Q: The target is an archaeal pyridoxamine 5'-phosphate oxidase N-terminal domain-containing protein.

Target sequence: MTFANDKLRNFVKEVSRGIVATIESDGQPHISVKNGRLRRDGTLELWNVFGGETVLNIEANPRVCVTFTDFNEVKGYRFKGLGKIEREGERFTKVKENLARANWVLRALIRVHVKEVTLISQKPDEVNKKIF

Starting nanobody: QVQLQESGGGLVQAGESLRLSCAASGGTSRLNFMGWFRQAPGKEREFVASISLGTGKPYAMDFVKGRFTISRDNSKNTLYLQMNSLKPEDTAVYYCAAMAGFMPGFDEEDYSYWGQGTQVTVSS

Backbone model:
């Protein structure tokens, strides 16, 4: 049993794009936008198609923060955890093949081991509420 | 809430054609892709074809390329699958599916909305 229930996985799937914060070598924050999915096992999966700075940051410092936010409703989820980079394996190959059908090249699969999930909301009793 | 209803299935002879329809209703403005999956007896549900509701660009698996054509009407509320040169191995329940994501989906987990399915049986 994991925190990654149907409601949360569907929300991530519907929003589709996460804002990913990583830490540069000098401590500066870096953000990027990555498509992703929350897996049933609780792993947050991000698809690295463009650039490489996010991947380099994670390889040096695995701490990441990722938000999936519905900007119309101004609500969403903040995931904090540790990232790992994959460039091979069954899941990497599957995602690479799917993206290639749409003329995208998967350069790396970012797997986030989620340590904490909090709410993003305009409601005072919900904002920053820890749900994992 | 999005509702999808398939129709047009049936029994046909190998080599014949069949056209499936999927009527979409209920909050469809958020949808970006619609498509078809199929499930043969004893097998997992598999992606067949989809179309971008924004651009009209189709995506199809190799096993149906050249035989199946996905399209939609001008209102974007009805999706079609024209199936030509049908083979016994095309026998399956065909499901209409839809998704809101910004990249085309090729796995059933990518799709959030599903119809109840329509049976297609191709006899030899």
């Amino acid at each position: 049993m994991t925190f990654a229930n149907d409601k949360l996985r569907n929300f991530v799937k519907e929003v589709s794009r996460g804002i990913v914060a990583t830490i540069e070598s000098d401590g500066q924050p870096h953000i990027s936008v990555k498509n992703g999915r929350l897996r049933r096992d609780g792993t947050l999966e991000l698809w690295n198609v463009f650039g490489g700075e996010t991947v380099l940051n994670i390889e040096a410092n695995p701490r990441v923060c990722v938000t999936f936010t519905d900007f119309n409703e101004v609500k969403g989820y903040r995931f904090k955890g540790l990232g790992k980079i994959e460039r091979e394996g069954e899941r990497f190959t599957k995602v690479k093949e799917n993206l290639a059908r749409a003329n995208w090249v998967l350069r790396a699969l970012i797997r986030v081991h989620v340590k904490e999930v909090t709410l993003i909301s305009q409601k005072p009793d919900e904002v920053n509420k820890k749900i994992f | 809430q999005v509702q999808l209803q398939e129709s047009g299935g049936g029994l046909v002879q190998a080599g014949e054609s069949l056209r499936l329809s999927c009527a979409a209703s209920g909050g469809t403005s958020r949808l970006n892709f619609m498509g078809w999956f199929r499930q043969a007896p004893g097998k997992e549900r598999e992606f067949v074809a989809s179309i971008s509701l924004g651009t009209g660009k189709p995506y199809a698996m190799d096993f149906v390329k050249g035989r199946f054509t996905i399209s939609r009407d001008n209102s974007k509320n009805t999706l079609y699958l024209q199936m030509n040169s049908l083979k016994p191995e095309d026998t399956a329940v065909y499901y209409c599916a839809a998704m809101a994501g910004f990249m085309p989906g090729f796995d059933e987990e990518d799709y959030s909305y599903w119809g109840q399915g329509t049976q297609v049986t191709v006899s030899s």

A: All structures and outcomes here are model predictions, and experiments might show something different.

Q: Numbering sequentially along each chain, the first round is S112A in the nanobody's CDR3 loop. The serine hydrogen-bonds to target E14. How does alanine fare?

A: It scores below the starting design, which remains the baseline. Alanine only grazes target K13 and has no hydroxyl to offer E14, so the lost hydrogen bond is the likely cost.

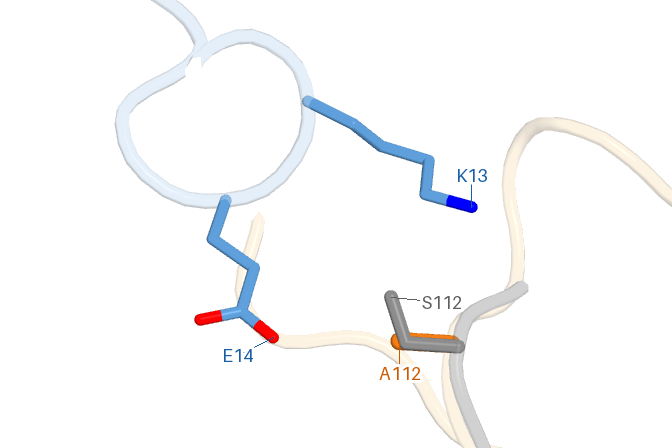
S112A near target K13 and E14, with the old side chain gray, the new one orange and target residues blue, as in every close-up. Here and below, any dashes link polar atoms that lie close in one sampled model; the text counts only contacts that most of the models share.

Q: CDR3's M103 rests against target N35, W47, L99 and W104. What does M103Y do?

A: The replacement is predicted to be harmless, with no real gain, so methionine stays. Tyrosine keeps the three hydrophobic partners and loses N35. Its ring seems to cover this greasy patch about as well as the flexible methionine does.

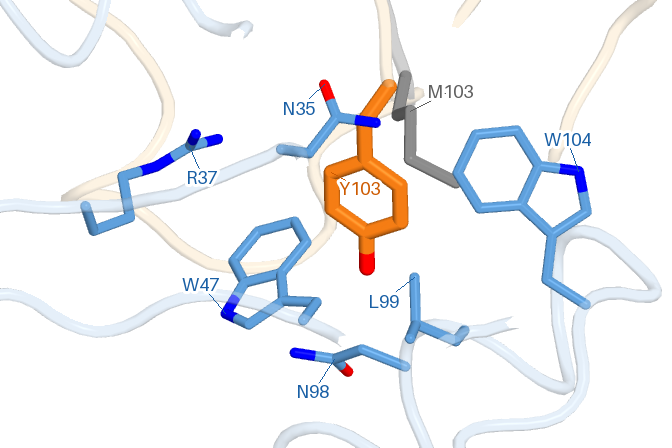
M103Y with target N35, R37, W47, N98, L99 and W104.

Q: G101 in CDR3 lies just within reach of target K13, E14 and S16. What about G101N?

A: That scores far below the baseline. The nanobody has no reliable predicted placement, so there are no new contacts to read. Asparagine may be too large for the space, or the loop may need a bend that comes easily to glycine.

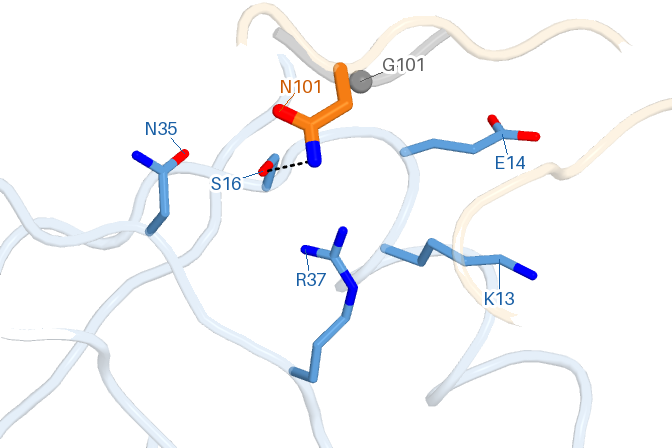
G101N with target K13, E14, S16, N35 and R37.

Q: Next is D110I, where the nanobody's aspartate forms a salt bridge with target R37.

A: It is predicted to be very harmful, and the binding arrangement becomes uncertain. Isoleucine puts a branched hydrocarbon where a negative charge meets the arginine, which probably leaves R37 without a needed partner.

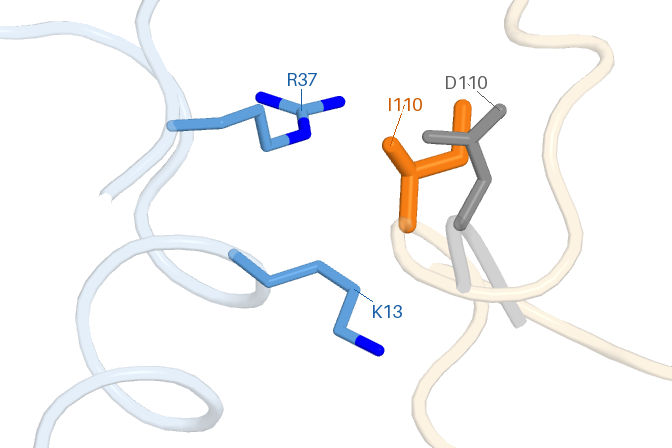
D110I with target K13 and R37.

Q: And G101Y, at the glycine that skirts target K13, E14 and S16?

A: Tyrosine also lands far below the baseline, with no dependable model of the complex. Taken with asparagine, this suggests little room where the loop passes the target.

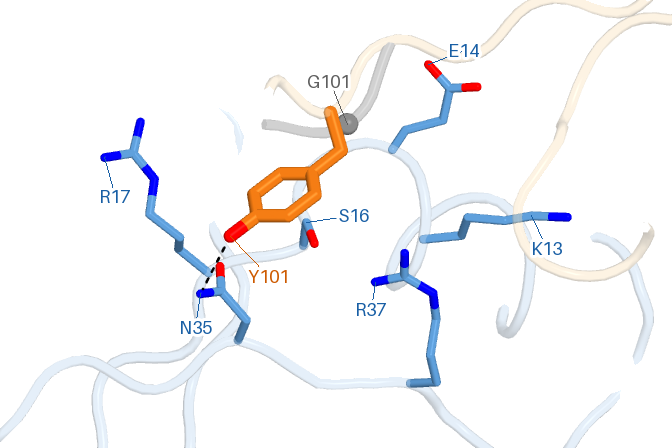
G101Y with target K13, E14, S16, R17, N35 and R37.

Q: S112K exchanges the nanobody's hydrogen-bond partner for target E14 for a lysine. What happens?

A: The prediction is strongly harmful, and no clear docking emerges. Lysine could in principle pair with E14, but target K13 is next door, and a long, positive side chain may be crowded or repelled there.

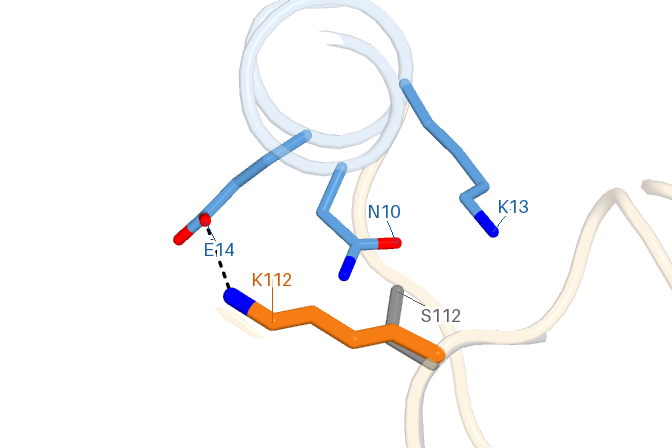
S112K with target N10, K13 and E14.

Q: How does D110H go, at the aspartate paired with target R37?

A: It scores far below the baseline, leaving the nanobody's position unresolved. Histidine is polar but mostly uncharged. Since it fares as poorly as isoleucine, the negative charge is probably what counts, though both are also bulkier than aspartate.

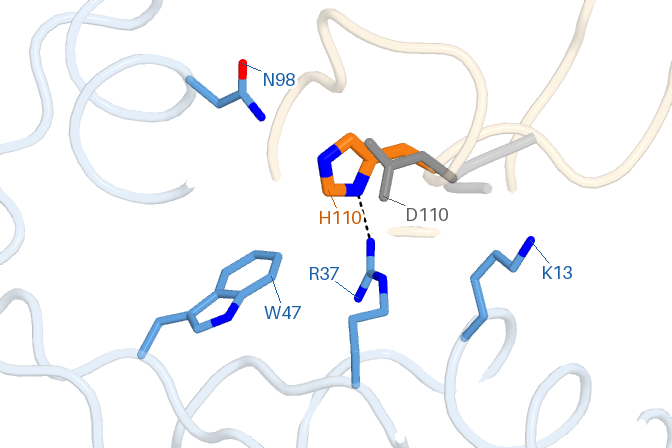
D110H with target K13, R37, W47 and N98.

Q: The nanobody's Y113 only brushes target E14. What is predicted for Y113F?

A: It is harmless, scoring about level with the baseline, and is not carried forward. Phenylalanine makes the same faint contact, so the hydroxyl appears dispensable.

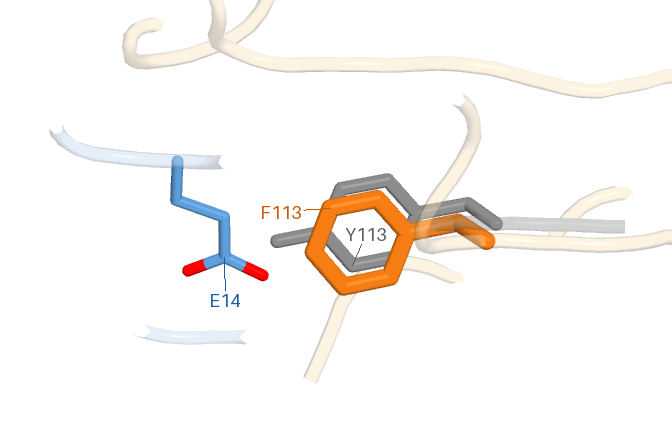
Y113F beside target E14.

Q: Y111, also in CDR3, has slight contact with target K13. What about Y111N?

A: The replacement is predicted to be very harmful, and the complex cannot be modelled with confidence. So slight a contact does not explain this. The ring may instead support the loop's own shape.

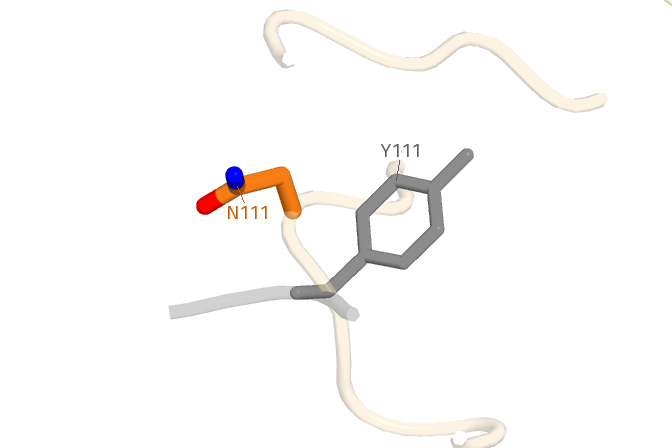
Y111N, with no target residue close enough to be drawn.

Q: Y111R puts arginine in place of that tyrosine at the edge of target K13. How does it compare?

A: It too scores far below the baseline, without a trustworthy placement. Arginine restores size but lacks an aromatic ring and brings positive charge near K13. Loss of the ring would account for both results here.

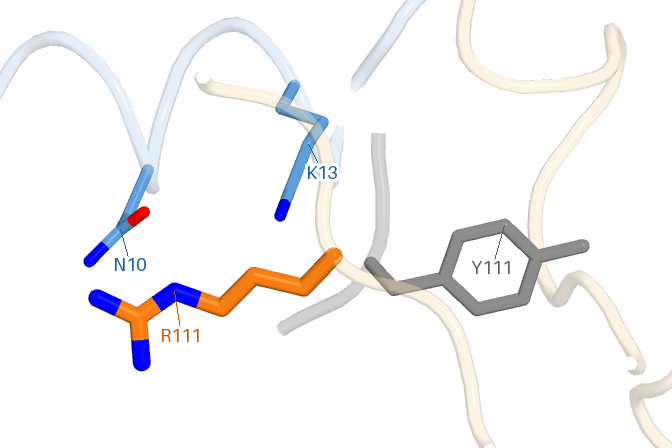
Y111R with target N10 and K13.

Q: What of Y113L, at the tyrosine lightly touching target E14?

A: Leucine is predicted to be severely harmful, and no convincing complex forms. Because phenylalanine is tolerated, the position seems to need a flat aromatic ring, perhaps to brace the base of CDR3.

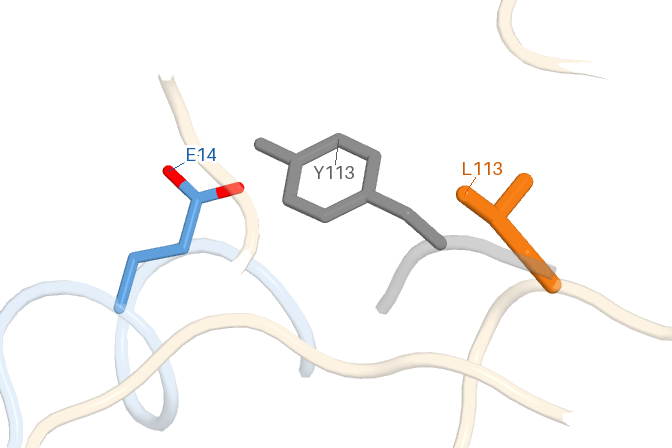
Y113L beside target E14.

Q: The nanobody's D107 makes a salt bridge with target K94 and a hydrogen bond to target N98. What does D107E do?

A: It scores far above the baseline and takes its place. Glutamate forms salt bridges with target R39 and R91 while lying against K94. Its extra carbon probably lets the same charge reach both arginines.

The rest of the loop adjusts too. Nanobody M99 meets target K13, and the backbones of nanobody F102 and M103 hydrogen-bond to target S16 and R37, respectively. Nanobody M103 loses touch with target L99, and nanobody E109 gives up its backbone bond to K13.

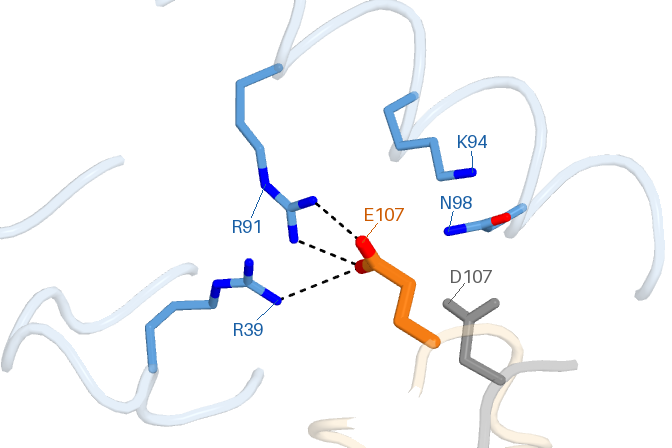
D107E with target R39, R91, K94 and N98.

Q: On that baseline, CDR3's M99 leans on target K13. How does M99L score?

A: It is predicted to be helpful and is carried forward along with D107E. Leucine also leans on K13, and being less flexible, it may steady the loop against the lysine's hydrocarbon stem. Hydrogen bonds to K13 now come from the backbones of nanobody E109 and Y111, instead of from nanobody D110 and S112. D110 also settles against target R37.

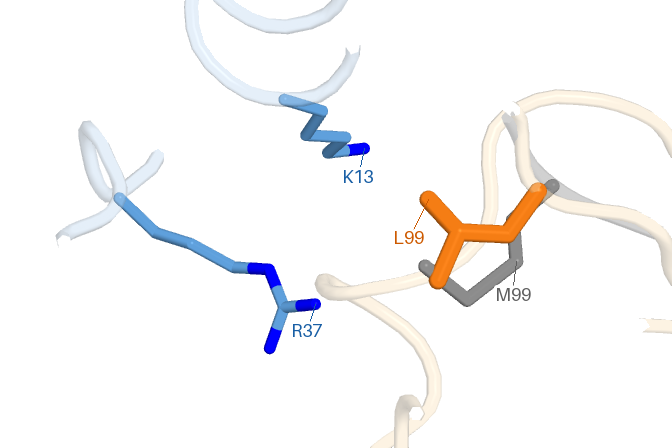
M99L with target K13 and R37.

Q: G105 in CDR3 sits at the fringe of target R37. What follows from G105S?

A: The design scores far below the baseline. Serine still hardly meets R37, and neighboring nanobody P104 loses its backbone hydrogen bond to that arginine. Nanobody E109 gains a salt bridge and a backbone bond with target R9, evidently without making up the loss. Glycine probably permits a turn that serine distorts.

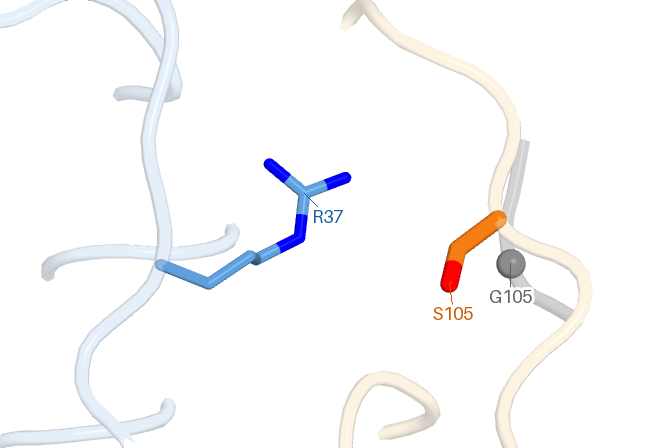
G105S beside target R37.

Q: The nanobody's S112 now hydrogen-bonds to target N10. What about S112G?

A: That is predicted to be harmful. Glycine keeps only marginal contact with target N10 and K13. As with alanine, the hydroxyl's bond is gone, so a small polar side chain seems to suit this spot.

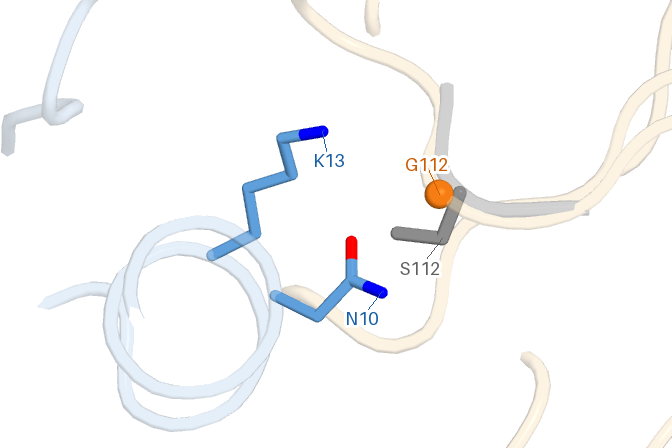
S112G with target N10 and K13.

Q: CDR3's F102 lies against target S16 and R17, with a backbone hydrogen bond to S16. What does F102D do?

A: It is predicted to be harmless, with no clear advantage, so phenylalanine stays. Aspartate hydrogen-bonds to S16 and forms a salt bridge with R17. An arginine can accept either a ring or an acid beside it, and the trade appears roughly even.

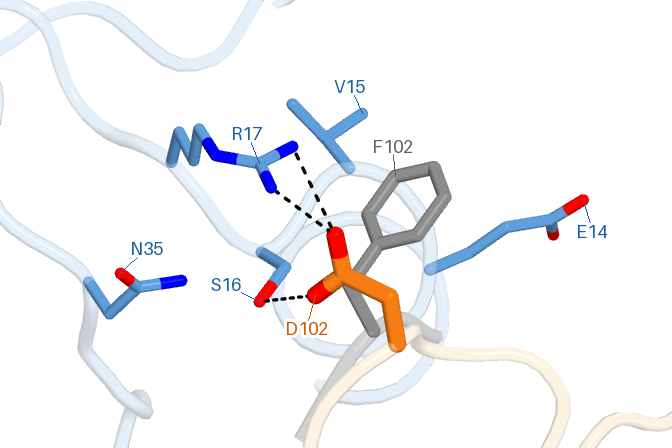
F102D with target E14, V15, S16, R17 and N35.

Q: G101 still has only glancing contact with target K13, E14 and S16. How does G101S fare?

A: It scores about the same as the baseline and is not kept. Serine nestles against K13 and hydrogen-bonds to its backbone and to S16. Nanobody D110 and S112 regain bonds to K13, while D110 lies less closely against target R37. The added bonds bring no net gain, but a very small side chain seems to fit where asparagine and tyrosine, on the earlier baseline, do not.

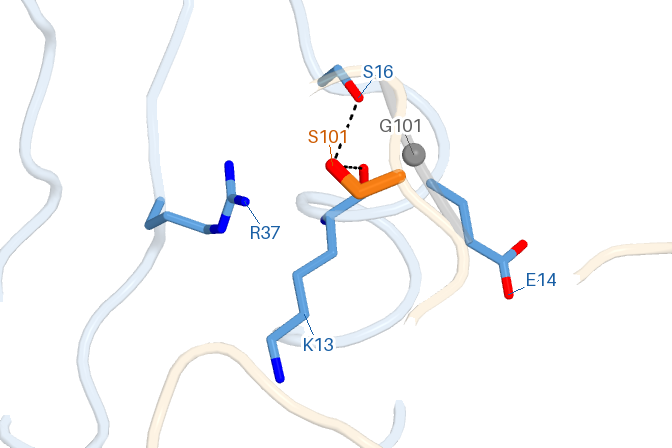
G101S with target K13, E14, S16 and R37.

Q: Nanobody M103 now touches target N35, W47 and W104, and its backbone bonds to target R37. What does M103Y do on this baseline?

A: Here it is predicted to be very harmful. Tyrosine contacts target W47, L99 and W104, but the N35 contact and the R37 bond disappear. Farther off, nanobody R30 loses its salt bridge to target E14, and nanobody Y59 parts from target R101 and A102. The adjusted loop may no longer take the ring without shifting the whole nanobody, so a replacement that is harmless in one design can be costly in a close relative.

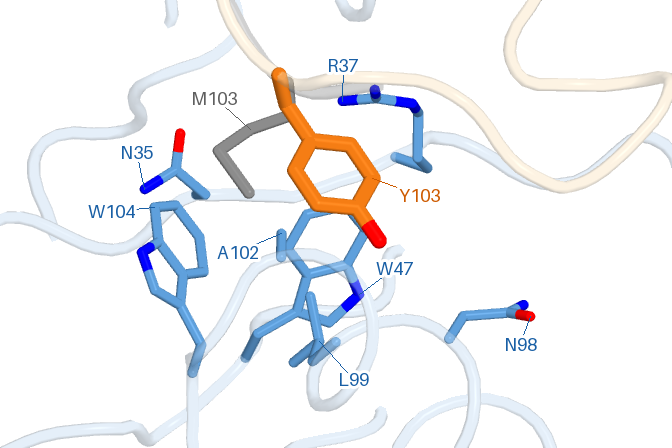
M103Y with target N35, R37, W47, N98, L99, A102 and W104.

Q: Which design is best overall?

A: The one carrying D107E and M99L, which scores far above the start and has a confidently predicted interface.

Final nanobody: QVQLQESGGGLVQAGESLRLSCAASGGTSRLNFMGWFRQAPGKEREFVASISLGTGKPYAMDFVKGRFTISRDNSKNTLYLQMNSLKPEDTAVYYCAALAGFMPGFEEEDYSYWGQGTQVTVSS

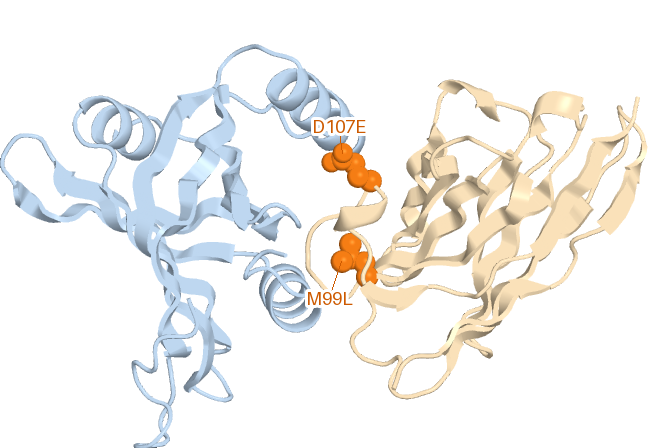
The final complex, with the target pale blue, the nanobody pale orange and side chains that differ from the start as orange spheres.

Q: What does this target want from a binder?

A: The predictions favor an acidic CDR3 facing the target's arginines. Glutamate at nanobody position 107 reaches R39 and R91, aspartate at 110 pairs with R37, and the unvaried E109 also pairs with R39.

For nonpolar contact, they favor leucine at nanobody position 99 against target K13, and methionine at 103 against target W47 and W104. Nanobody Y59, M61 and F106 cover the target helix around R101, and nanobody R30 pairs with target E14, though none of these four is varied.

Elsewhere in the loop, the predictions prefer glycine at 105, glycine or serine at 101, serine at 112, tyrosine at 111 and an aromatic ring at 113. Position 102 accepts phenylalanine or aspartate beside target R17. They disfavor removing the charge at 110, adding bulk at 101 or 105, placing positive side chains at 111 or 112, and using tyrosine at 103 once E107 and L99 are in place.